# Side-chain swaps in a nanobody against UPF0102 protein EYP36_06580

The target was UPF0102 protein EYP36_06580, from Calditrichota.

Target sequence: MSKTAKQQLGRKGEELAAAFLTKQGHKIISRNFRHGKGELDIVSIDSQVVVVSEVKSYLAPPLGAAEFRVNKQKQKQIIQTTYAFLAEHPNLQGMDVRFDVLIVDFSTYPAQIIRHRAAFWDEEGWG

Starting nanobody, numbered sequentially along the chain: EVQLVESGGGLVQAGGSLRLSCVASGITIKRNLMAWYRQPPGNERDWVATIMREYTSYADSVKGRFTVSRDNAKNTLYLQMNSLEPEDTATYYCWDRKYKIWGQGTLVTVSS

All structures and outcomes described here were computed, and none was measured in an experiment.

## R to H at position 97

Swapping R to H at position 97, in the binder's CDR3 loop, was predicted to be very harmful. R97 had rested against target L86 and Q93 and hydrogen-bonded to the backbone of target Q93, M95 and G127. Histidine is shorter and has fewer hydrogen-bond donors, so it probably could not span those partners, although no reliable pose emerged to confirm this. The starting design remained the incumbent, the best design so far.

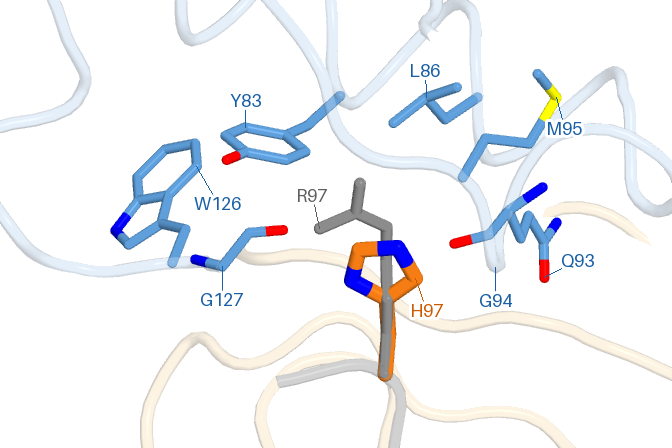
R to H at position 97, overlaid on the earlier pose near target L86, Q93, M95 and G127, with the old side chain gray, the new one orange and target residues blue. In every panel, a dashed line is a polar contact in that particular model; only those that persist from model to model count as bonds in the text.

## S to G at position 57

With S to G at position 57, in CDR2, the candidate was expected to be a much stronger binder, and it became the incumbent. The serine had hydrogen-bonded to the backbone of target A87, whereas glycine only grazed A87 and E88. Binder R53 and Y55 gained packing against target Y83, while binder K98 lost its packing on target G125 and binder K100 its salt bridge to target D96. Removing the side chain may have let CDR2 settle better against the target helix.

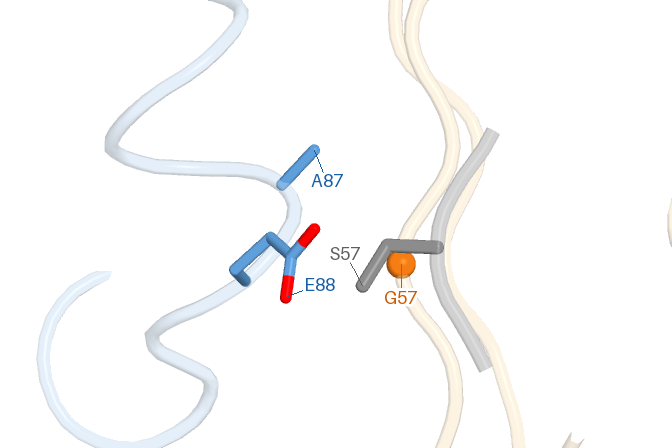
S to G at position 57, beside target A87 and E88.

## R to L at position 53

The calculation disfavored R to L at position 53, in CDR2, and the swap was dropped. The arginine had packed against target Y83, hydrogen-bonded to it and formed a salt bridge with target E124. Leucine kept only the packing, and the backbone hydrogen bond between binder L33 and target G127 also disappeared. Binder R97 gained a bond to that glycine's backbone, apparently too little compensation in this setting.

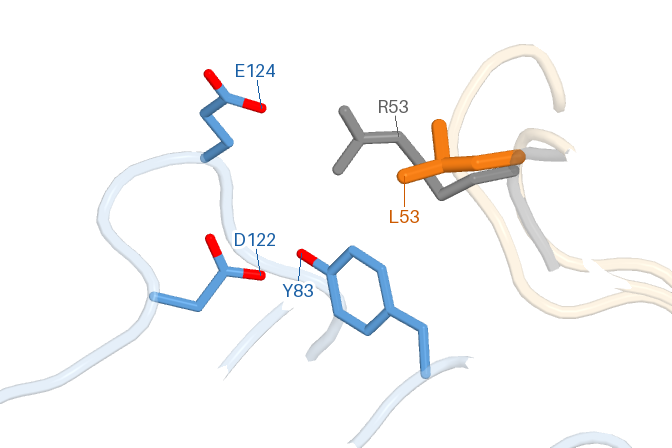
R to L at position 53, with target Y83, D122 and E124.

## R to M at position 97

R to M at position 97 left the nanobody far less likely to bind, by the model. Methionine lay against target Q93 and G94 but could not reproduce arginine's hydrogen bonds to the backbone of target Q93 and M95. Together with the histidine result, this suggested that the position needed both reach and a hydrogen-donating tip.

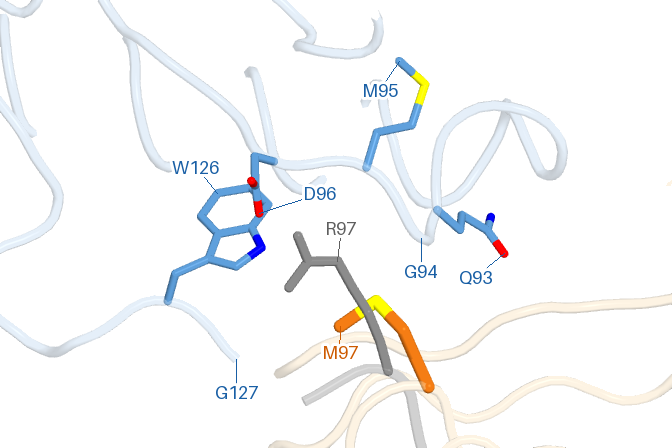
R to M at position 97, near target Q93, G94 and M95.

## L to F at position 33

In CDR1, L to F at position 33 was strongly disfavored by the calculation. Phenylalanine kept leucine's packing on target Q93 and its backbone hydrogen bond with target G127, and added packing on target L86 and G127. However, binder R97 no longer packed against Q93. The larger ring may have crowded its neighbors, a cost that its own added contacts would conceal.

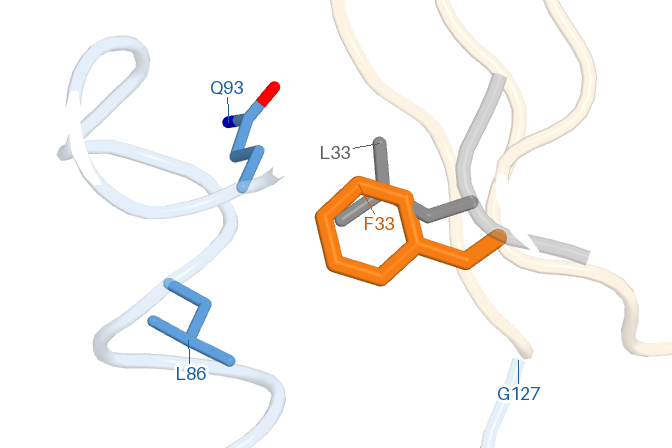
L to F at position 33, among target L86, Q93 and G127.

## Y to F at position 55

Y to F at position 55, in CDR2, was predicted to be harmless but offered no clear gain, so the incumbent kept tyrosine. Both rings lay against target H35, Y83 and A84, and phenylalanine also reached target Q80. These side chains differ only by a hydroxyl group, which therefore seemed dispensable here.

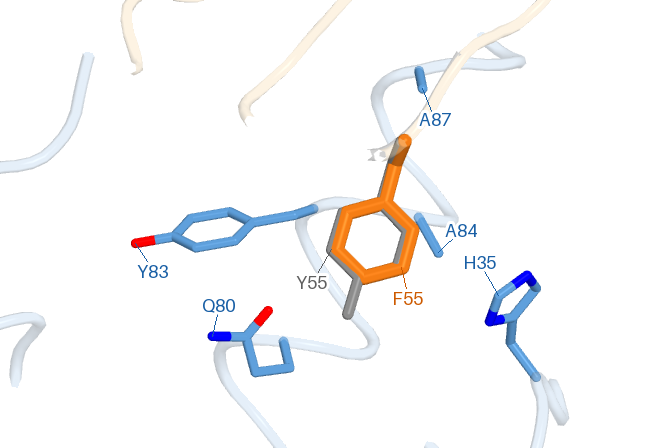
Y to F at position 55, with target H35, Q80, Y83 and A84.

## K to R at position 98

The calculation was indifferent to K to R at position 98, in CDR3, and lysine stayed. Either residue made only glancing contact with target G127. The swap preserved the positive charge, and arginine's extra hydrogen-bond donors found no new partner.

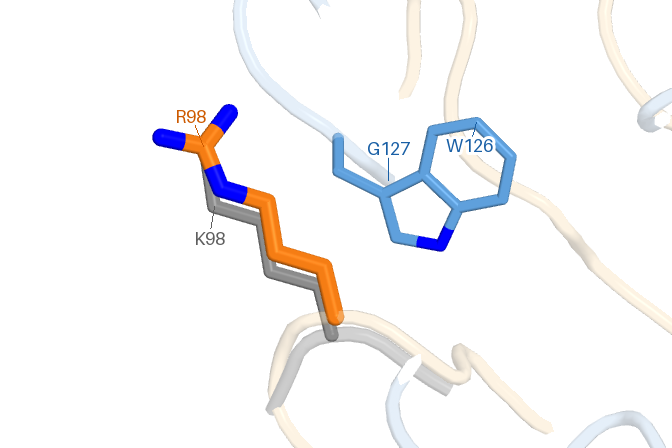
K to R at position 98, near target W126 and G127.

## T to D at position 50

A much weaker binder was expected from T to D at position 50, in CDR2. Threonine had both packed against target Q93 and hydrogen-bonded to it. The aspartate candidate could not be placed on the target with confidence, so its contacts were unknown. One plausible reason was the cost of burying a negative charge where a small, neutral side chain had fitted.

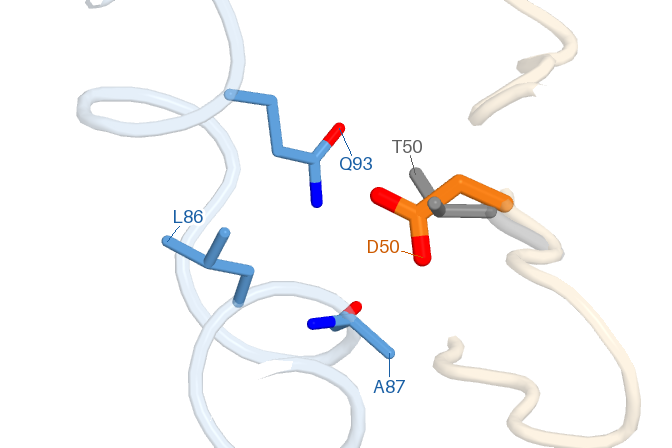
T to D at position 50, overlaid on the earlier pose beside target L86, A87 and Q93.

## K to Q at position 100

After K to Q at position 100, in CDR3, the nanobody was about as likely to bind as before, by the model, and the incumbent stood. Lysine and glutamine each just brushed target G94. The starting design's salt bridge to target D96 was already absent, which may explain why removing the charge mattered so little.

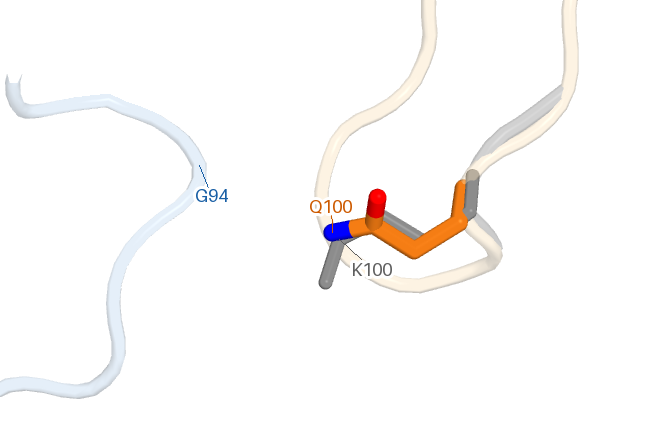
K to Q at position 100, next to target G94.

## Y to V at position 55

The candidate carrying Y to V at position 55 was expected to be a weaker binder. Valine still met target Y83 and A84 but lost tyrosine's contact with target H35. Since phenylalanine had been tolerated, the useful feature seemed to be a broad aromatic ring, which covers more surface than a short, branched side chain can.

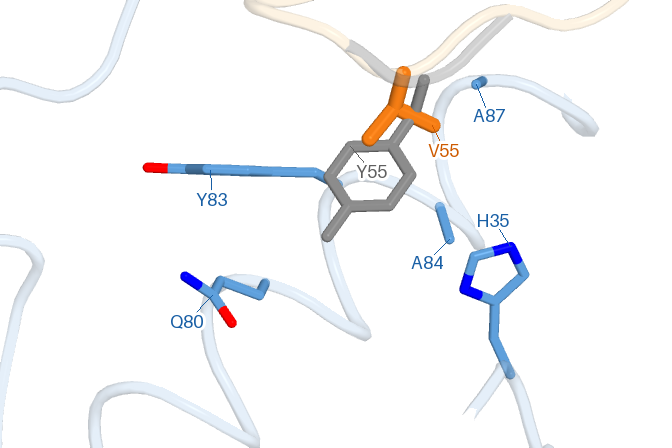
Y to V at position 55, with target H35, Y83 and A84.

## M to W at position 52

M to W at position 52, in CDR2, was predicted to be harmful. Methionine had packed against target Y83 and W126. Tryptophan spread across target Q80, Y83 and A84 and hydrogen-bonded to the backbone of target W126.

Although binder R31, L33 and R97 gained packing, binder R53 and Y55 both lost theirs on target Y83, and R53 lost its salt bridge to target E124. The bulky ring appeared to win its contacts at the expense of the rest of CDR2.

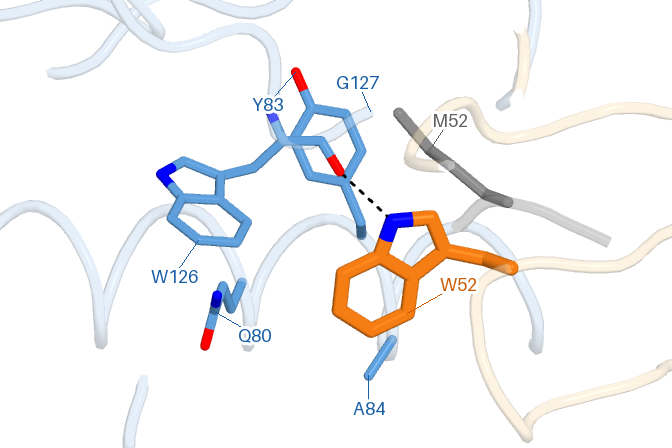
M to W at position 52, among target Q80, Y83, A84 and W126.

## M to L at position 52

The calculation favored M to L at position 52, and this swap joined G57 in the incumbent. Leucine touched the same target residues as methionine, Y83 and W126, so the visible differences lay elsewhere. Binder L33 and R97 now packed against W126 too, and R97 gained a hydrogen bond to the backbone of target G127 as L33 lost its own. A compact hydrophobic side chain may have let W126 nestle more closely into the binder.

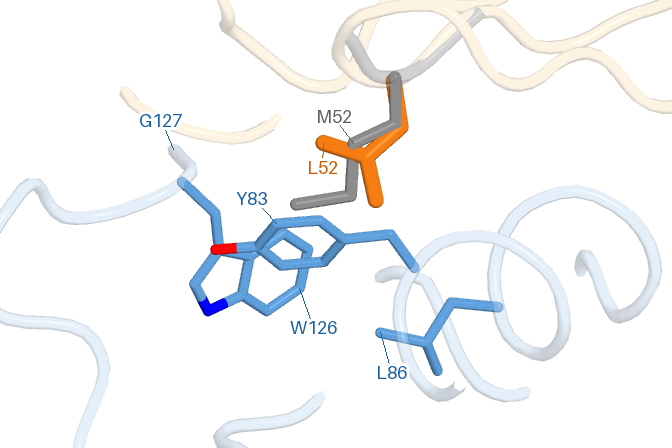
M to L at position 52, with target Y83, L86, W126 and G127.

## N to Q at position 32

N to Q at position 32, in CDR1, was predicted to be neutral and was not kept. Asparagine had scarcely reached target W126 and G127, while the longer glutamine hydrogen-bonded to the G127 backbone. Binder K98 lost its backbone bond to that same residue, and binder K100 gained packing on target G94. The gains and the loss may simply have cancelled.

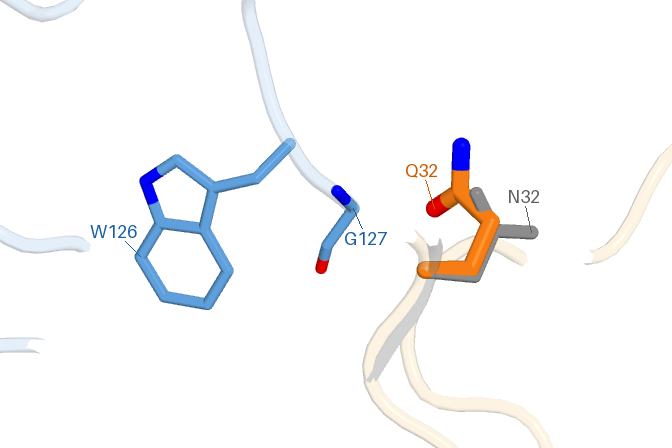
N to Q at position 32, beside target W126 and G127.

## G to M at position 57

By the model, G to M at position 57 made binding far less likely. Glycine had sat in light contact with target A87 and E88, and the methionine candidate yielded no dependable pose. A long side chain probably had no room so near the helix, consistent with the earlier benefit of removing serine.

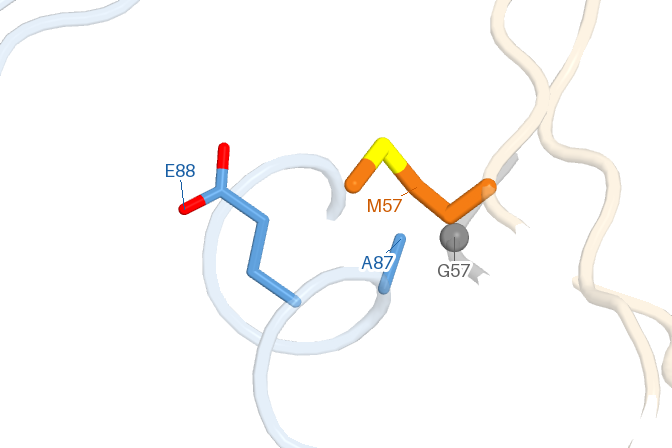
G to M at position 57, near target A87 and E88.

## K to R at position 100

The candidate with K to R at position 100 was expected to be neither a stronger nor a weaker binder, and lysine was retained. Arginine hydrogen-bonded to the backbone of target G94, which lysine had only skimmed. With lysine, glutamine and arginine all faring alike, this position seemed to have little influence, even when it offered a new bond.

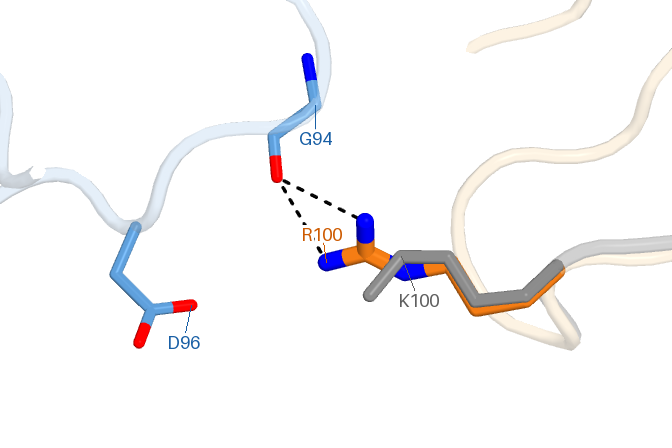
K to R at position 100, with target G94 and D96.

## R to P at position 53

R to P at position 53 was heavily disfavored by the calculation. In this incumbent, arginine packed against target Y83, formed a salt bridge with target D122 and hydrogen-bonded to the backbone of target G125. No trustworthy placement was found for the proline candidate. Proline cannot supply those polar contacts, and its ring restricts the backbone, so it may also have distorted CDR2.

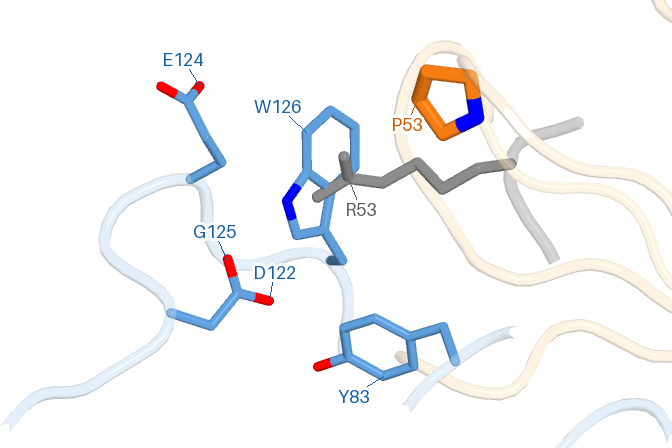
R to P at position 53, near target Y83, D122 and G125.

## G to S at position 57

Restoring the original residue, with G to S at position 57, was predicted to be very harmful. Where glycine had hardly touched target A87 and E88, serine recovered its hydrogen bond to the A87 backbone, and binder W95 gained packing on target G94. Yet binder L33 lost its packing on target W126, binder Y55 its packing on target Q80, and binder R97 its salt bridge to target D96. Even a small side chain here seemed to disturb the wider fit.

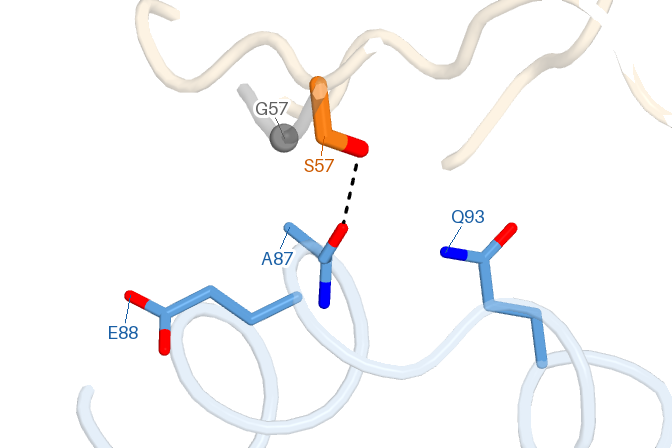
G to S at position 57, beside target A87, E88 and Q93.

## L to Y at position 33

L to Y at position 33 gave a candidate expected to be a much weaker binder. Tyrosine packed against target Q93 and W126 just as leucine had. Elsewhere, though, binder T50 lost both its hydrogen bond and its packing with Q93, and binder R97 lost its salt bridge to target D96. Both aromatic swaps at this position had thus loosened a neighbor's contact with Q93, suggesting that space there was tight.

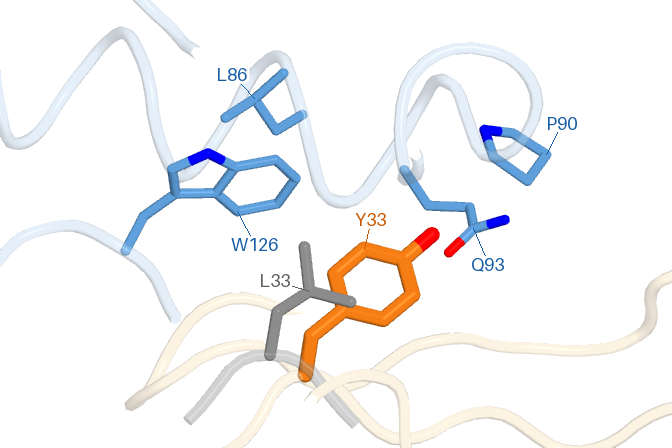
L to Y at position 33, among target L86, P90, Q93 and W126.

## R to L at position 53, alongside L52

Tried again with L52 in place, R to L at position 53 was predicted to be helpful, and the candidate became the incumbent. Leucine kept the packing on target Y83 but gave up arginine's salt bridge to target D122 and hydrogen bond to the backbone of target G125. This time binder R31 took over both, and added a backbone hydrogen bond with target G127.

That handover apparently outweighed the loss of binder L33's packing on target W126 and of binder R97's polar contacts with target D96 and G127. The same swap had been disfavored alongside M52, so its predicted effect depended on the neighboring residue.

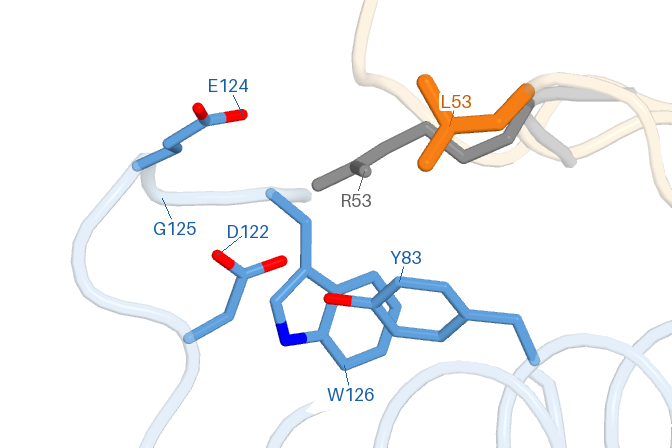
R to L at position 53, with target Y83, D122, E124 and G125.

## The resulting design

The best design overall carried M to L at position 52, R to L at position 53 and S to G at position 57, all in CDR2. It was expected to be a much stronger binder than the starting nanobody, and its interface was predicted with confidence.

Final sequence: EVQLVESGGGLVQAGGSLRLSCVASGITIKRNLMAWYRQPPGNERDWVATILLEYTGYADSVKGRFTVSRDNAKNTLYLQMNSLEPEDTATYYCWDRKYKIWGQGTLVTVSS

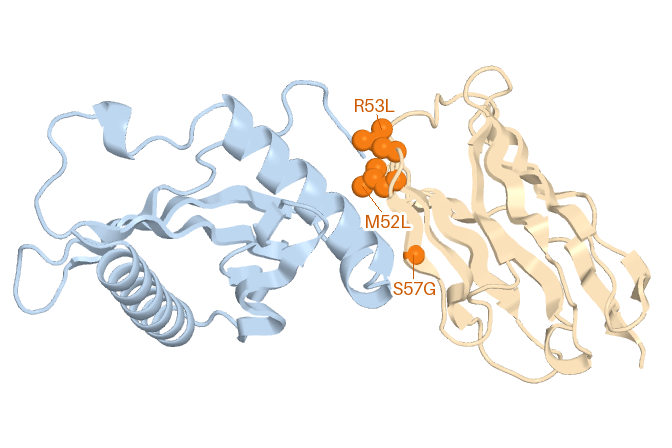
The whole final complex, with the target pale blue, the binder pale orange and the side chains that differ from the start shown as orange spheres.

## What this target wants from a binder

Along the target helix bearing Q80, Y83, A84 and A87, the predictions favored a close-fitting, largely hydrophobic CDR2. That meant glycine at binder position 57, where serine and methionine were both very costly, an aromatic ring at 55, and leucine at 52 in preference to methionine or tryptophan. Leucine at 53 was favored only alongside L52, in a complex where binder R31 paired with the target's acidic D122 and E124.

Around target Q93, the predictions favored keeping binder L33 for compact packing, T50 as a small, neutral hydrogen-bond partner, and R97 to reach the target backbone. Binder W47 lay against target P90, and binder W95 against target Q93 and G94, although they, like R31, were never varied. Binder positions 32, 98 and 100 tolerated the modest polar swaps tried.

The changes to avoid, according to the calculation, were aromatic rings at 33, aspartate at 50, extra bulk at 52, proline at 53, valine at 55, a side chain at 57, and histidine or methionine at 97. New contacts at a swapped residue were a poor guide by themselves: each favored swap made a side chain more compact while other binder residues gained contacts with the target.